The target is a LytTR family transcriptional regulator from the Terrabacteria group.

Target sequence (residues unprefixed): MKLNILEDKNQKEIEIDIRCPKIDDKINKLANIINTYYFTIQGKKDDVFEVLQLDNIYYFESVENKVFAYLPQDVYEVNFKINELASMLESTSFIQVAKPIVLNINKIKKIKPLVNGRMLAILDNEEKVVITRVYAQAFKKKLNV

Starting antibody Fv (heavy chain H:, light chain L:, each numbered sequentially): VH: EVQLLESGGGLVQPGGSLRLSCAASGFSVEYFAMSWVRQAPGKGLEWVSAIEGLTGSTYYADSVKGRFTISRDNSKNTLYLQMNSLRAEDTAVYYCAKGRYSFAYWGQGTLVTVSS VL: DIQMTQSPSSLSASVGDRVTITCRASQSIDDDLNWYQQKPGKAPKLLIYAADELRSGVPSRFSGSGSGTDFTLTISSLQPEDFATYYCQQDYSSPYYTFGQGTKVEIK

In silico complex, binder last:
């Protein structure tokens, strides 16, 4: 792998070109990691809006028709539905794992099988998230397993 | 930095009441599961009560159910344990702890002594 | 209720020893088992979660193993700061939890 980093004072935004013989799962995973570190989403807490970096978010969860982003020690309301987040974040390390949950796969330490085609993700903050059967196959593909 | 500080312990007679406080900093008590865990002198750890994050659902060990009430005041970022009808066997150091499955953060504890 | 039984209740060991503590659940709890260290007058400290996941900042001489009913905490080379009481705790029945009775590790 060859990495070139070029400083250009006229550049308005970071530009990343990945040149490869074939776009495969390894290249797609790399792109997802880059996007997760770079992009942000707006959250609200106590009537204050803040810019949240995606890489700091463990998961989004819908509770009582509101959607929340869970950070290590904070929770913010976000103005998106779960299906919108799943679509918006498709090119990141986030994936829908249950009807109300979009999970950051970068936060997973261990995955174990459960009964009836479900799985359990153990996160690096000691939380546990169930991947339901409907989402299990897409989840496995996102992990490249 | 997550910090938890218990207060409100002391000496109380059997049948009395006491309210413990756990002042939290570094996170909002409104959103994260918290528990009270106690330890009688020279004894092991015993889970007492839990409150869930967003839902605020409460849970109690059988030994304290009906006598103890866990609650929180989100504006003061403080967890409480109201202890009523206290018994000698409730004598312990009471810890507040943060976590849903494992308890990753603990306060230093406050001593409750129930004695005549 | 899920009962957690630790063995031994206490042990004496020297610095550098390999120490093994066991925890047995009264029913299968999968790998929903956590380990804590507690020094006198201090709050417990989480060492291991999910049976074998080392918490960030915990020395690598600590390791956990087991699944189902039988679990083990191992200290590969005991250090002076490791003399403490160790507790296991199940979270299989979350939001209800049970601790083992503790294992005291003393200097020989």
């Amino acid at each position: 792998m060859k990495l070139n980093i070029l400083e250009d004072k006229n550049q308005k935004e970071i530009e990343i070109d990945i040149r490869c013989p074939k776009i495969d799962d390894k290249i797609n995973k790399l792109a997802n990691i880059i996007n997760t570190y770079y992009f942000t989403i707006q959250g609200k807490k106590d009537d204050v809006f803040e810019v949240l970096q995606l890489d700091n978010i463990y998961y989004f969860e819908s509770v009582e028709n509101k959607v929340f982003a869970y950070l290590p020690q904070d929770v913010y309301e976000v103005n998106f539905k779960i299906n919108e987040l799943a679509s918006m974040l498709e090119s990141t390390s986030f994936i829908q794992v249950a009807k109300p949950i979009v999970l950051n796969i970068n936060k997973i330490k261990k995955i174990k099988p459960l009964v009836n085609g479900r799985m359990l993700a153990i996160l690096d903050n000691e939380e546990k998230v169930v991947i339901t059967r409907v989402y299990a196959q897409a989840f496995k593909k996102k992990l490249n397993v | 930095e997550v910090q938890l500080l218990e207060s409100g312990g002391g000496l109380v007679q059997p049948g009395g009441s006491l309210r413990l406080s756990c002042a939290a900093s570094g996170f909002s008590v409104e959103y994260f599961a918290m528990s009270w865990v106690r330890q009688a002198p020279g004894k092991g750890l015993e889970w007492v009560s839990a409150i869930e994050g967003l839902t605020g659902s409460t849970y109690y060990a059988d030994s304290v159910k009906g006598r103890f009430t866990i609650s929180r005041d989100n504006s003061k970022n403080t967890l409480y344990l109201q202890m009523n009808s206290l018994r000698a066997e409730d004598t312990a150091v009471y810890y507040c702890a943060k976590g849903r499955y494992s308890f990753a953060y603990w306060g230093q504890g406050t001593l409750v002594t129930v004695s005549s | 209720d899920i009962q957690m039984t630790q063995s031994p209740s206490s042990l004496s060991a020297s610095v550098g020893d390999r120490v093994t503590i066991t925890c047995r659940a009264s029913q299968s709890i999968d790998d929903d088992l956590n380990w804590y260290q507690q020094k006198p007058g201090k709050a417990p400290k989480l060492l291991i979660y999910a049976a074998d996941e080392l918490r960030s900042g915990v020395p690598s001489r600590f390791s956990g193993s087991g699944s189902g009913t039988d679990f083990t905490l191992t200290i590969s080379s005991l250090q002076p700061e490791d003399f403490a009481t160790y507790y296991c705790q199940q979270d299989y029945s979350s939001p209800y939890y049970t601790f083992g009775q503790g294992t005291k590790v003393e200097i020989k």

Nothing here has been made or assayed; structures and binding effects alike are predictions.

Problem: H:L54 rests against the target's V63 and F68, and L:D32 forms salt bridges with K112 and K128. What happens when both grow, through H:L54W and L:D32E?

Solution: The mutant ranks far worse than the start, which remains the current lead. It has no reliable bound structure, so contacts cannot say why. Tryptophan may be too bulky, or glutamate too long for the lysine pair.

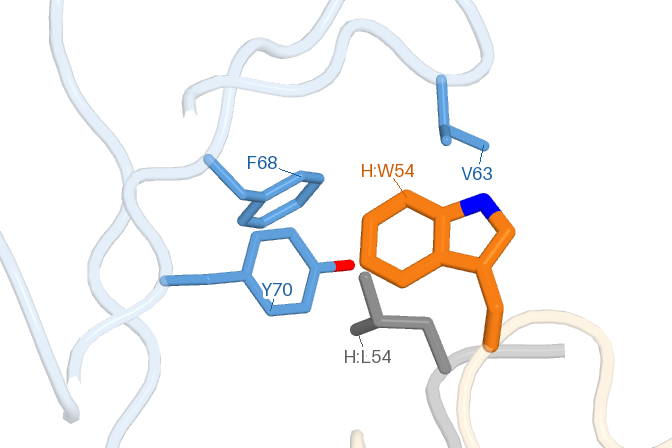
H:L54W beside V63, F68 and Y70, with the old side chain gray, the new one orange and target residues blue. In every panel, a dashed line is a polar contact in that particular model; the text follows the consensus of the predictions, so the two can differ.

Problem: L:D31 pairs with K110 and K112, and L:D91 with K128. How do L:D31N and L:D91H fare?

Solution: Computed binding goes down sharply. The antibody cannot be placed with confidence, plausibly because it gives up two negative charges facing a lysine-rich surface.

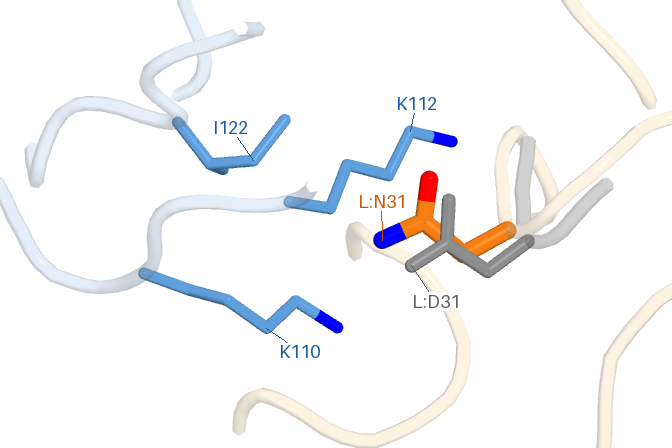
L:D31N laid onto the earlier design's pose, near K110, K112 and I122.

Problem: H:K98 hydrogen-bonds to Q73, while L:E53 forms a salt bridge with K109 and leans on K110. What follows from H:K98N and L:E53D?

Solution: This is a far poorer predicted binder, with no dependable pose. Both new side chains are shorter and may fail to reach their partners, although aspartate keeps the charge.

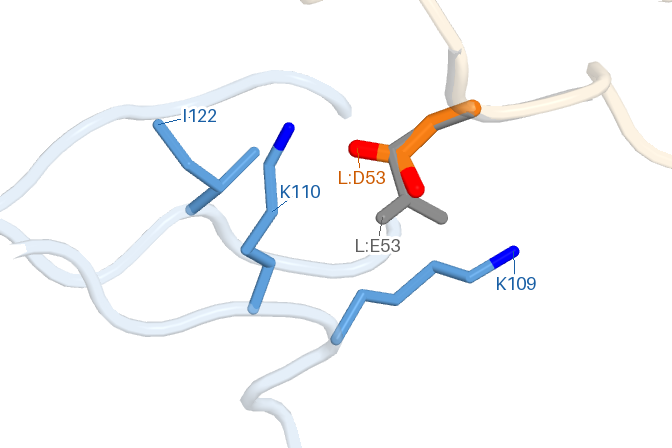
L:E53D superimposed on the earlier design's pose, with K109, K110 and I122.

Problem: H:K98L replaces the same partner of Q73, and L:D32Q alters the acid between K112 and K128. Where does this mutant rank?

Solution: It ranks far worse, and its placement is uncertain. Leucine's side chain cannot hydrogen-bond and glutamine cannot form salt bridges, so either change could be responsible.

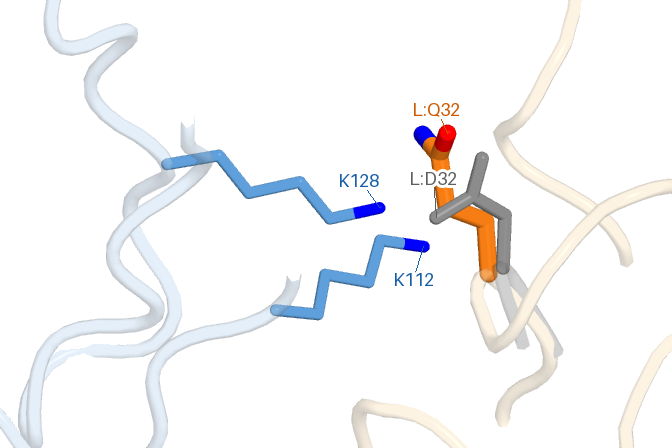
L:D32Q overlaid on the earlier design's pose, with K112 and K128.

Problem: H:S28 only grazes K45, Q73 and D74, whereas H:Y101 lies against E127 and K128. What do H:S28Q and H:Y101N do?

Solution: The mutant is predicted to bind far worse, so the start is still the current lead. No trustworthy complex emerges; lost aromatic packing and crowding by glutamine are both possible causes.

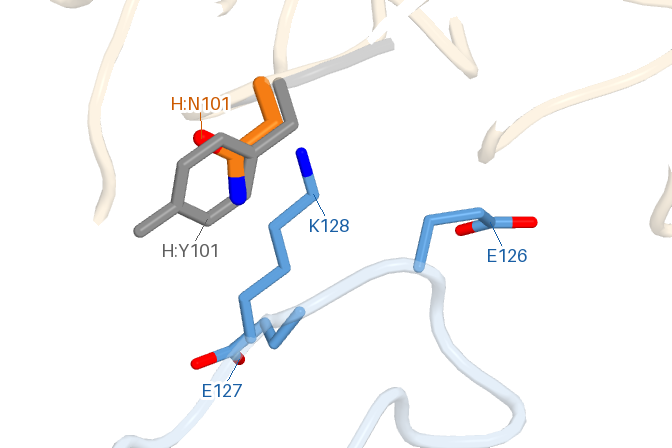
H:Y101N near E126, E127 and K128.

Problem: H:Y31 sits against V75, and L:R55 just brushes E126. What is the effect of H:Y31S with L:R55K?

Solution: Computed binding goes up, and both changes enter the current lead. H:S31 still touches V75 and adds a hydrogen bond to D74, while L:K55 forms a salt bridge with E126. Nearby, H:S28 gains hydrogen bonds to K45, D74 and the Q73 backbone, though H:V2 and H:K98 release Q73 and L:A50 loses its bond to K110. The smaller serine may let CDR-H1 settle closer, but the new salt bridge could matter as much.

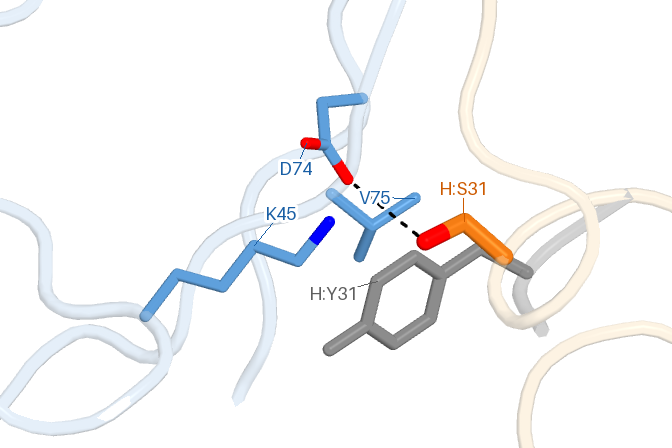
H:Y31S with K45, D74 and V75.

Problem: H:S31 now contacts D74 and V75, and L:E53 lies along K109 and K110, pairing its charge with K109. How does a mutant carrying H:S31Y and L:E53Y compare?

Solution: It ranks far worse than the current lead. L:Y53 touches both lysines and bonds to the K109 backbone, but the salt bridge is gone. H:Y31 keeps only V75, and the H:S28 hydrogen bonds vanish. These polar losses probably outweigh the return of H:V2 and H:K98 to Q73.

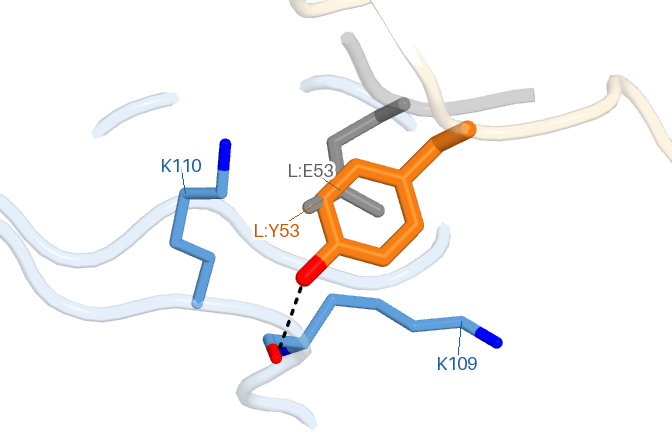
L:E53Y beside K109 and K110.

Problem: H:S31E puts an acid where serine meets D74 and V75, and L:D31Y puts a ring where aspartate pairs with K112. Which way does the prediction move?

Solution: The mutant is a better predicted binder and becomes the current lead. H:E31 forms a salt bridge with K45 and bonds to the V75 backbone, despite sitting near the like charge of D74. L:Y31 spreads across K112, L114 and L120. H:V2 and H:K98 regain Q73, as H:S28 loses its bonds to K45 and Q73. Glutamate's reach and tyrosine's cover of the two leucines may both help.

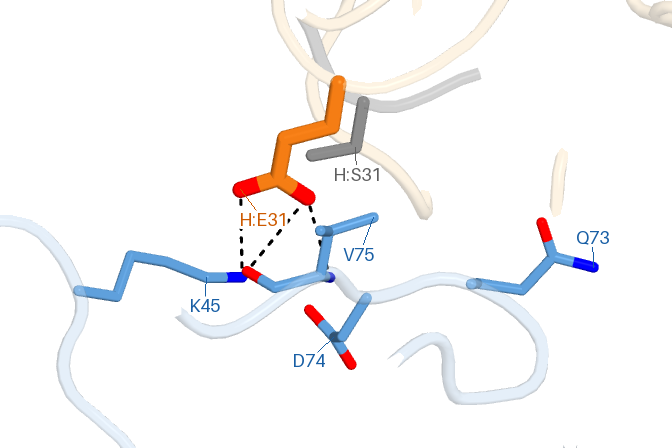
H:S31E among K45, Q73, D74 and V75.

Problem: With H:E31 holding K45 and V75, and L:Y31 covering K112, L114 and L120, what comes of H:E31L and L:Y31W?

Solution: Computed binding falls steeply. Leucine touches V75 but makes neither of glutamate's polar bonds. Tryptophan meets K112 and P113, bonding to the P113 backbone, yet leaves L114 and L120. Added hydrophobicity apparently cannot replace these specific contacts.

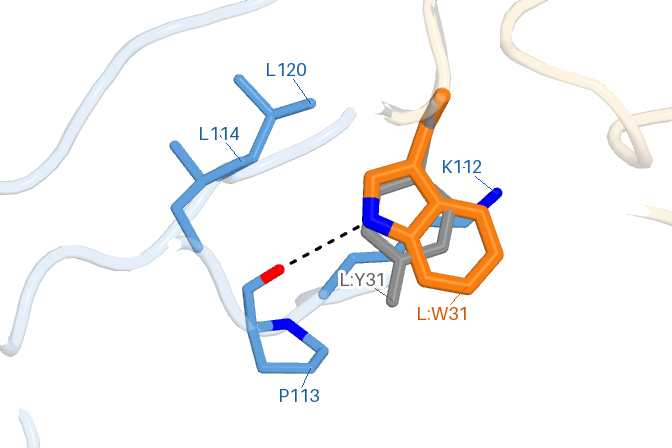
L:Y31W with K112, P113, L114 and L120.

Problem: H:Y105 hydrogen-bonds to Q73, in the target loop just before V75, where H:E31 sits. What about H:E31M together with H:Y105A?

Solution: A far poorer predicted binder results. Methionine retains only V75 packing, alanine makes no lasting contact, and H:V2 and H:K98 also let go of Q73. Loosening the hold on both K45 and this loop is the likely cost.

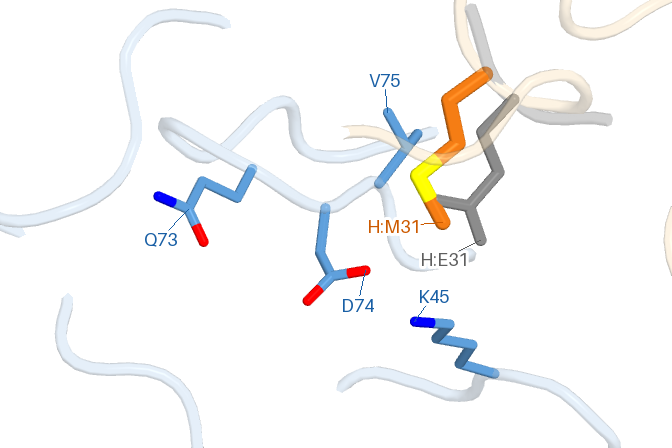
H:E31M near K45, Q73, D74 and V75.

Problem: L:D52 forms salt bridges with K110 and K112, as H:E31 does with K45. How do the small polar residues of H:E31T and L:D52S perform?

Solution: The mutant ranks worse, though not drastically. Threonine simply rests on V75, while serine hydrogen-bonds to K112. That bond may partly offset the missing salt bridges.

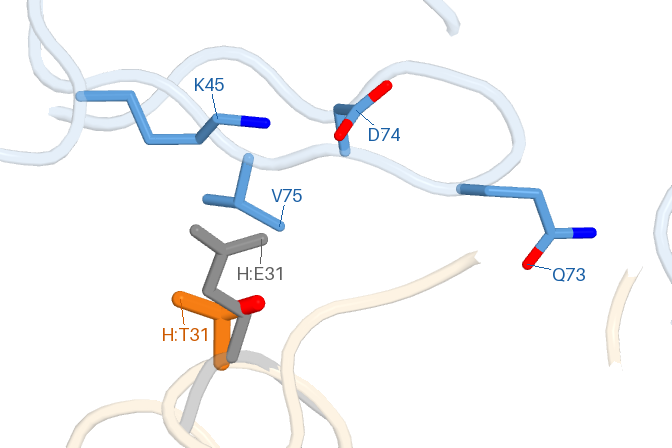
H:E31T alongside K45, Q73, D74 and V75.

Problem: H:E31 engages K45 and V75, and H:Y101 leans on K128. What if one gains a ring and the other loses it, in H:E31Y and H:Y101L?

Solution: This mutant is predicted to bind far worse. H:Y31 touches K45 and V75, and H:L101 still reaches K128, but glutamate's polar bonds disappear, as does the bond from H:Y105 to Q73. Touching the same residues seems insufficient without matching their chemistry.

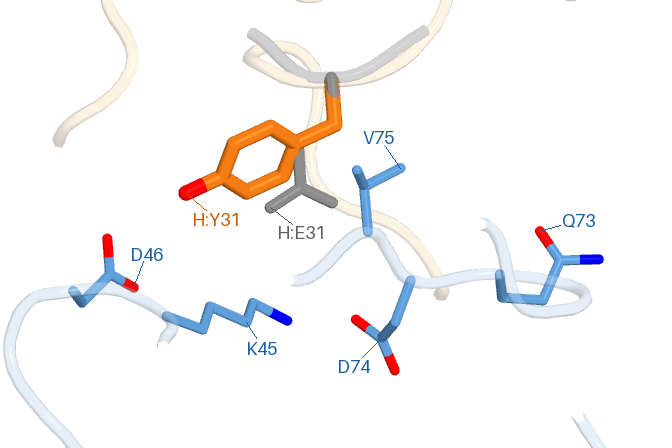
H:E31Y with K45, D46, Q73, D74 and V75.

Problem: H:A33 has no consistent target contact, while L:Y31 lies over K112, L114 and L120. What do H:A33K and L:Y31S bring?

Solution: Computed binding goes down a long way. The lysine finds no steady partner, and serine scarcely reaches L114. Contacts shift elsewhere: L:D30 gains a salt bridge with R118, but H:V2 and H:K98 lose Q73. Uncovering the leucine patch probably hurts, and the added lysine may disturb neighboring loops.

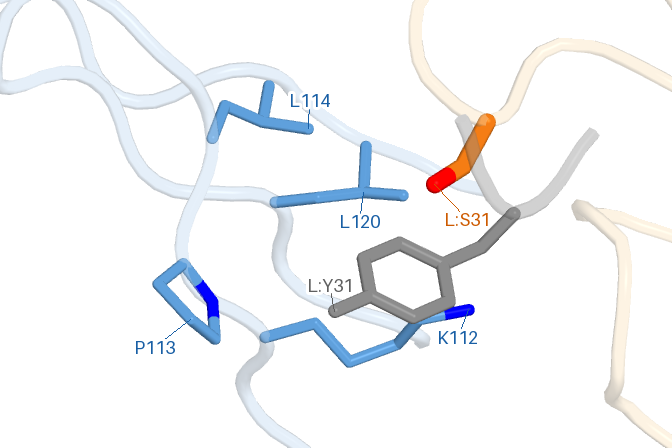
L:Y31S near K112, P113, L114 and L120.

Problem: H:L54 nestles against V63, F68 and V75, and H:S102 lightly touches E126. How does the pair H:L54I and H:S102A rank?

Solution: It ranks better, and the current lead takes both changes. Each new residue has the same partners as its predecessor, so the contacts do not explain the gain. A subtle difference in fit or loop shape is possible.

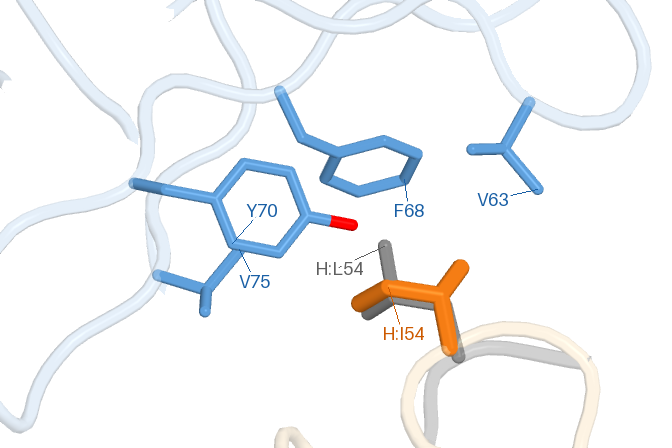
H:L54I beside V63, F68, Y70 and V75.

Problem: H:E31 still bonds to K45 and V75, and L:Y31 still covers K112, L114 and L120. What happens when H:E31Y and L:Y31D restore the starting residues?

Solution: The mutant is a far poorer predicted binder, and neither change is kept. H:Y31 contacts only V75. L:D31 touches K112 and forms a salt bridge with K110, but leaves the leucines. This supports the value of H:E31 and L:Y31 as a pair without separating their contributions.

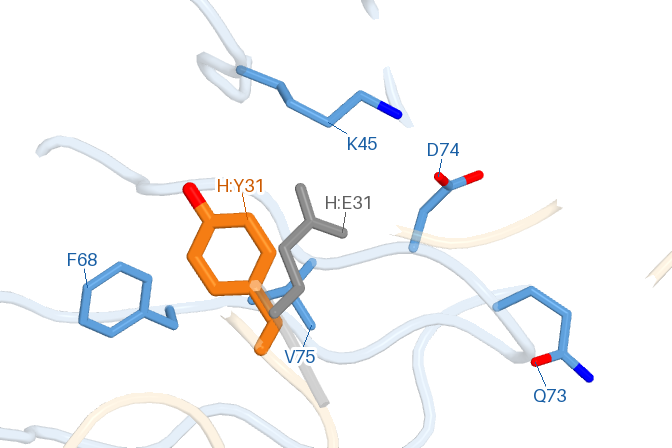
H:E31Y among K45, F68, Q73, D74 and V75.

The best design overall carries H:Y31E, H:L54I, H:S102A, L:D31Y and L:R55K. It is predicted to bind far better than the start, with a confidently modelled interface.

Final sequences: VH: EVQLLESGGGLVQPGGSLRLSCAASGFSVEEFAMSWVRQAPGKGLEWVSAIEGITGSTYYADSVKGRFTISRDNSKNTLYLQMNSLRAEDTAVYYCAKGRYAFAYWGQGTLVTVSS VL: DIQMTQSPSSLSASVGDRVTITCRASQSIDYDLNWYQQKPGKAPKLLIYAADELKSGVPSRFSGSGSGTDFTLTISSLQPEDFATYYCQQDYSSPYYTFGQGTKVEIK

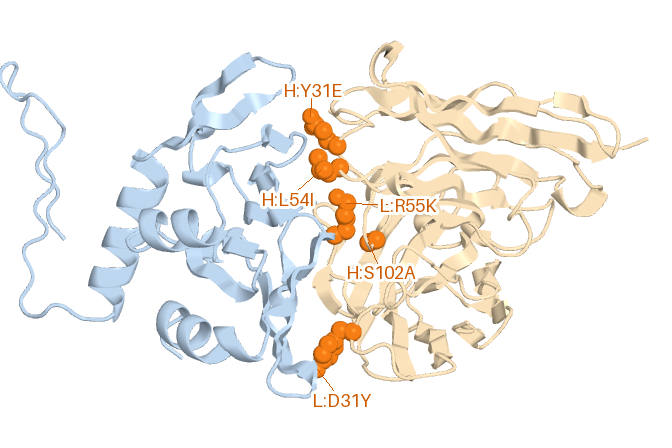
The whole final complex, with the target pale blue, the binder pale orange and side chains that differ from the start as orange spheres.

Against this target, the predictions favor light-chain acids facing the lysine-rich strands: L:D32 and L:D91 at K128, L:D52 at K110 and K112, and L:E53 at K109 and K110. Beside these, they favor tyrosine at L:31 to cover L114 and L120, and lysine at L:55 to pair with E126.

On the heavy chain, they favor glutamate at H:31, reaching K45 and the V75 backbone, and a branched aliphatic residue such as isoleucine at H:54, against V63, F68 and V75. H:K98 and H:Y105 supply hydrogen bonds to Q73, and H:Y101 sets a ring against K128.

Since changes come in pairs, advice on any single position is an inference. With that caution, the predictions argue against neutralizing or resizing the retained acids, removing the partners of Q73, placing tryptophan at H:54 or L:31, and giving H:31 a side chain that offers packing alone.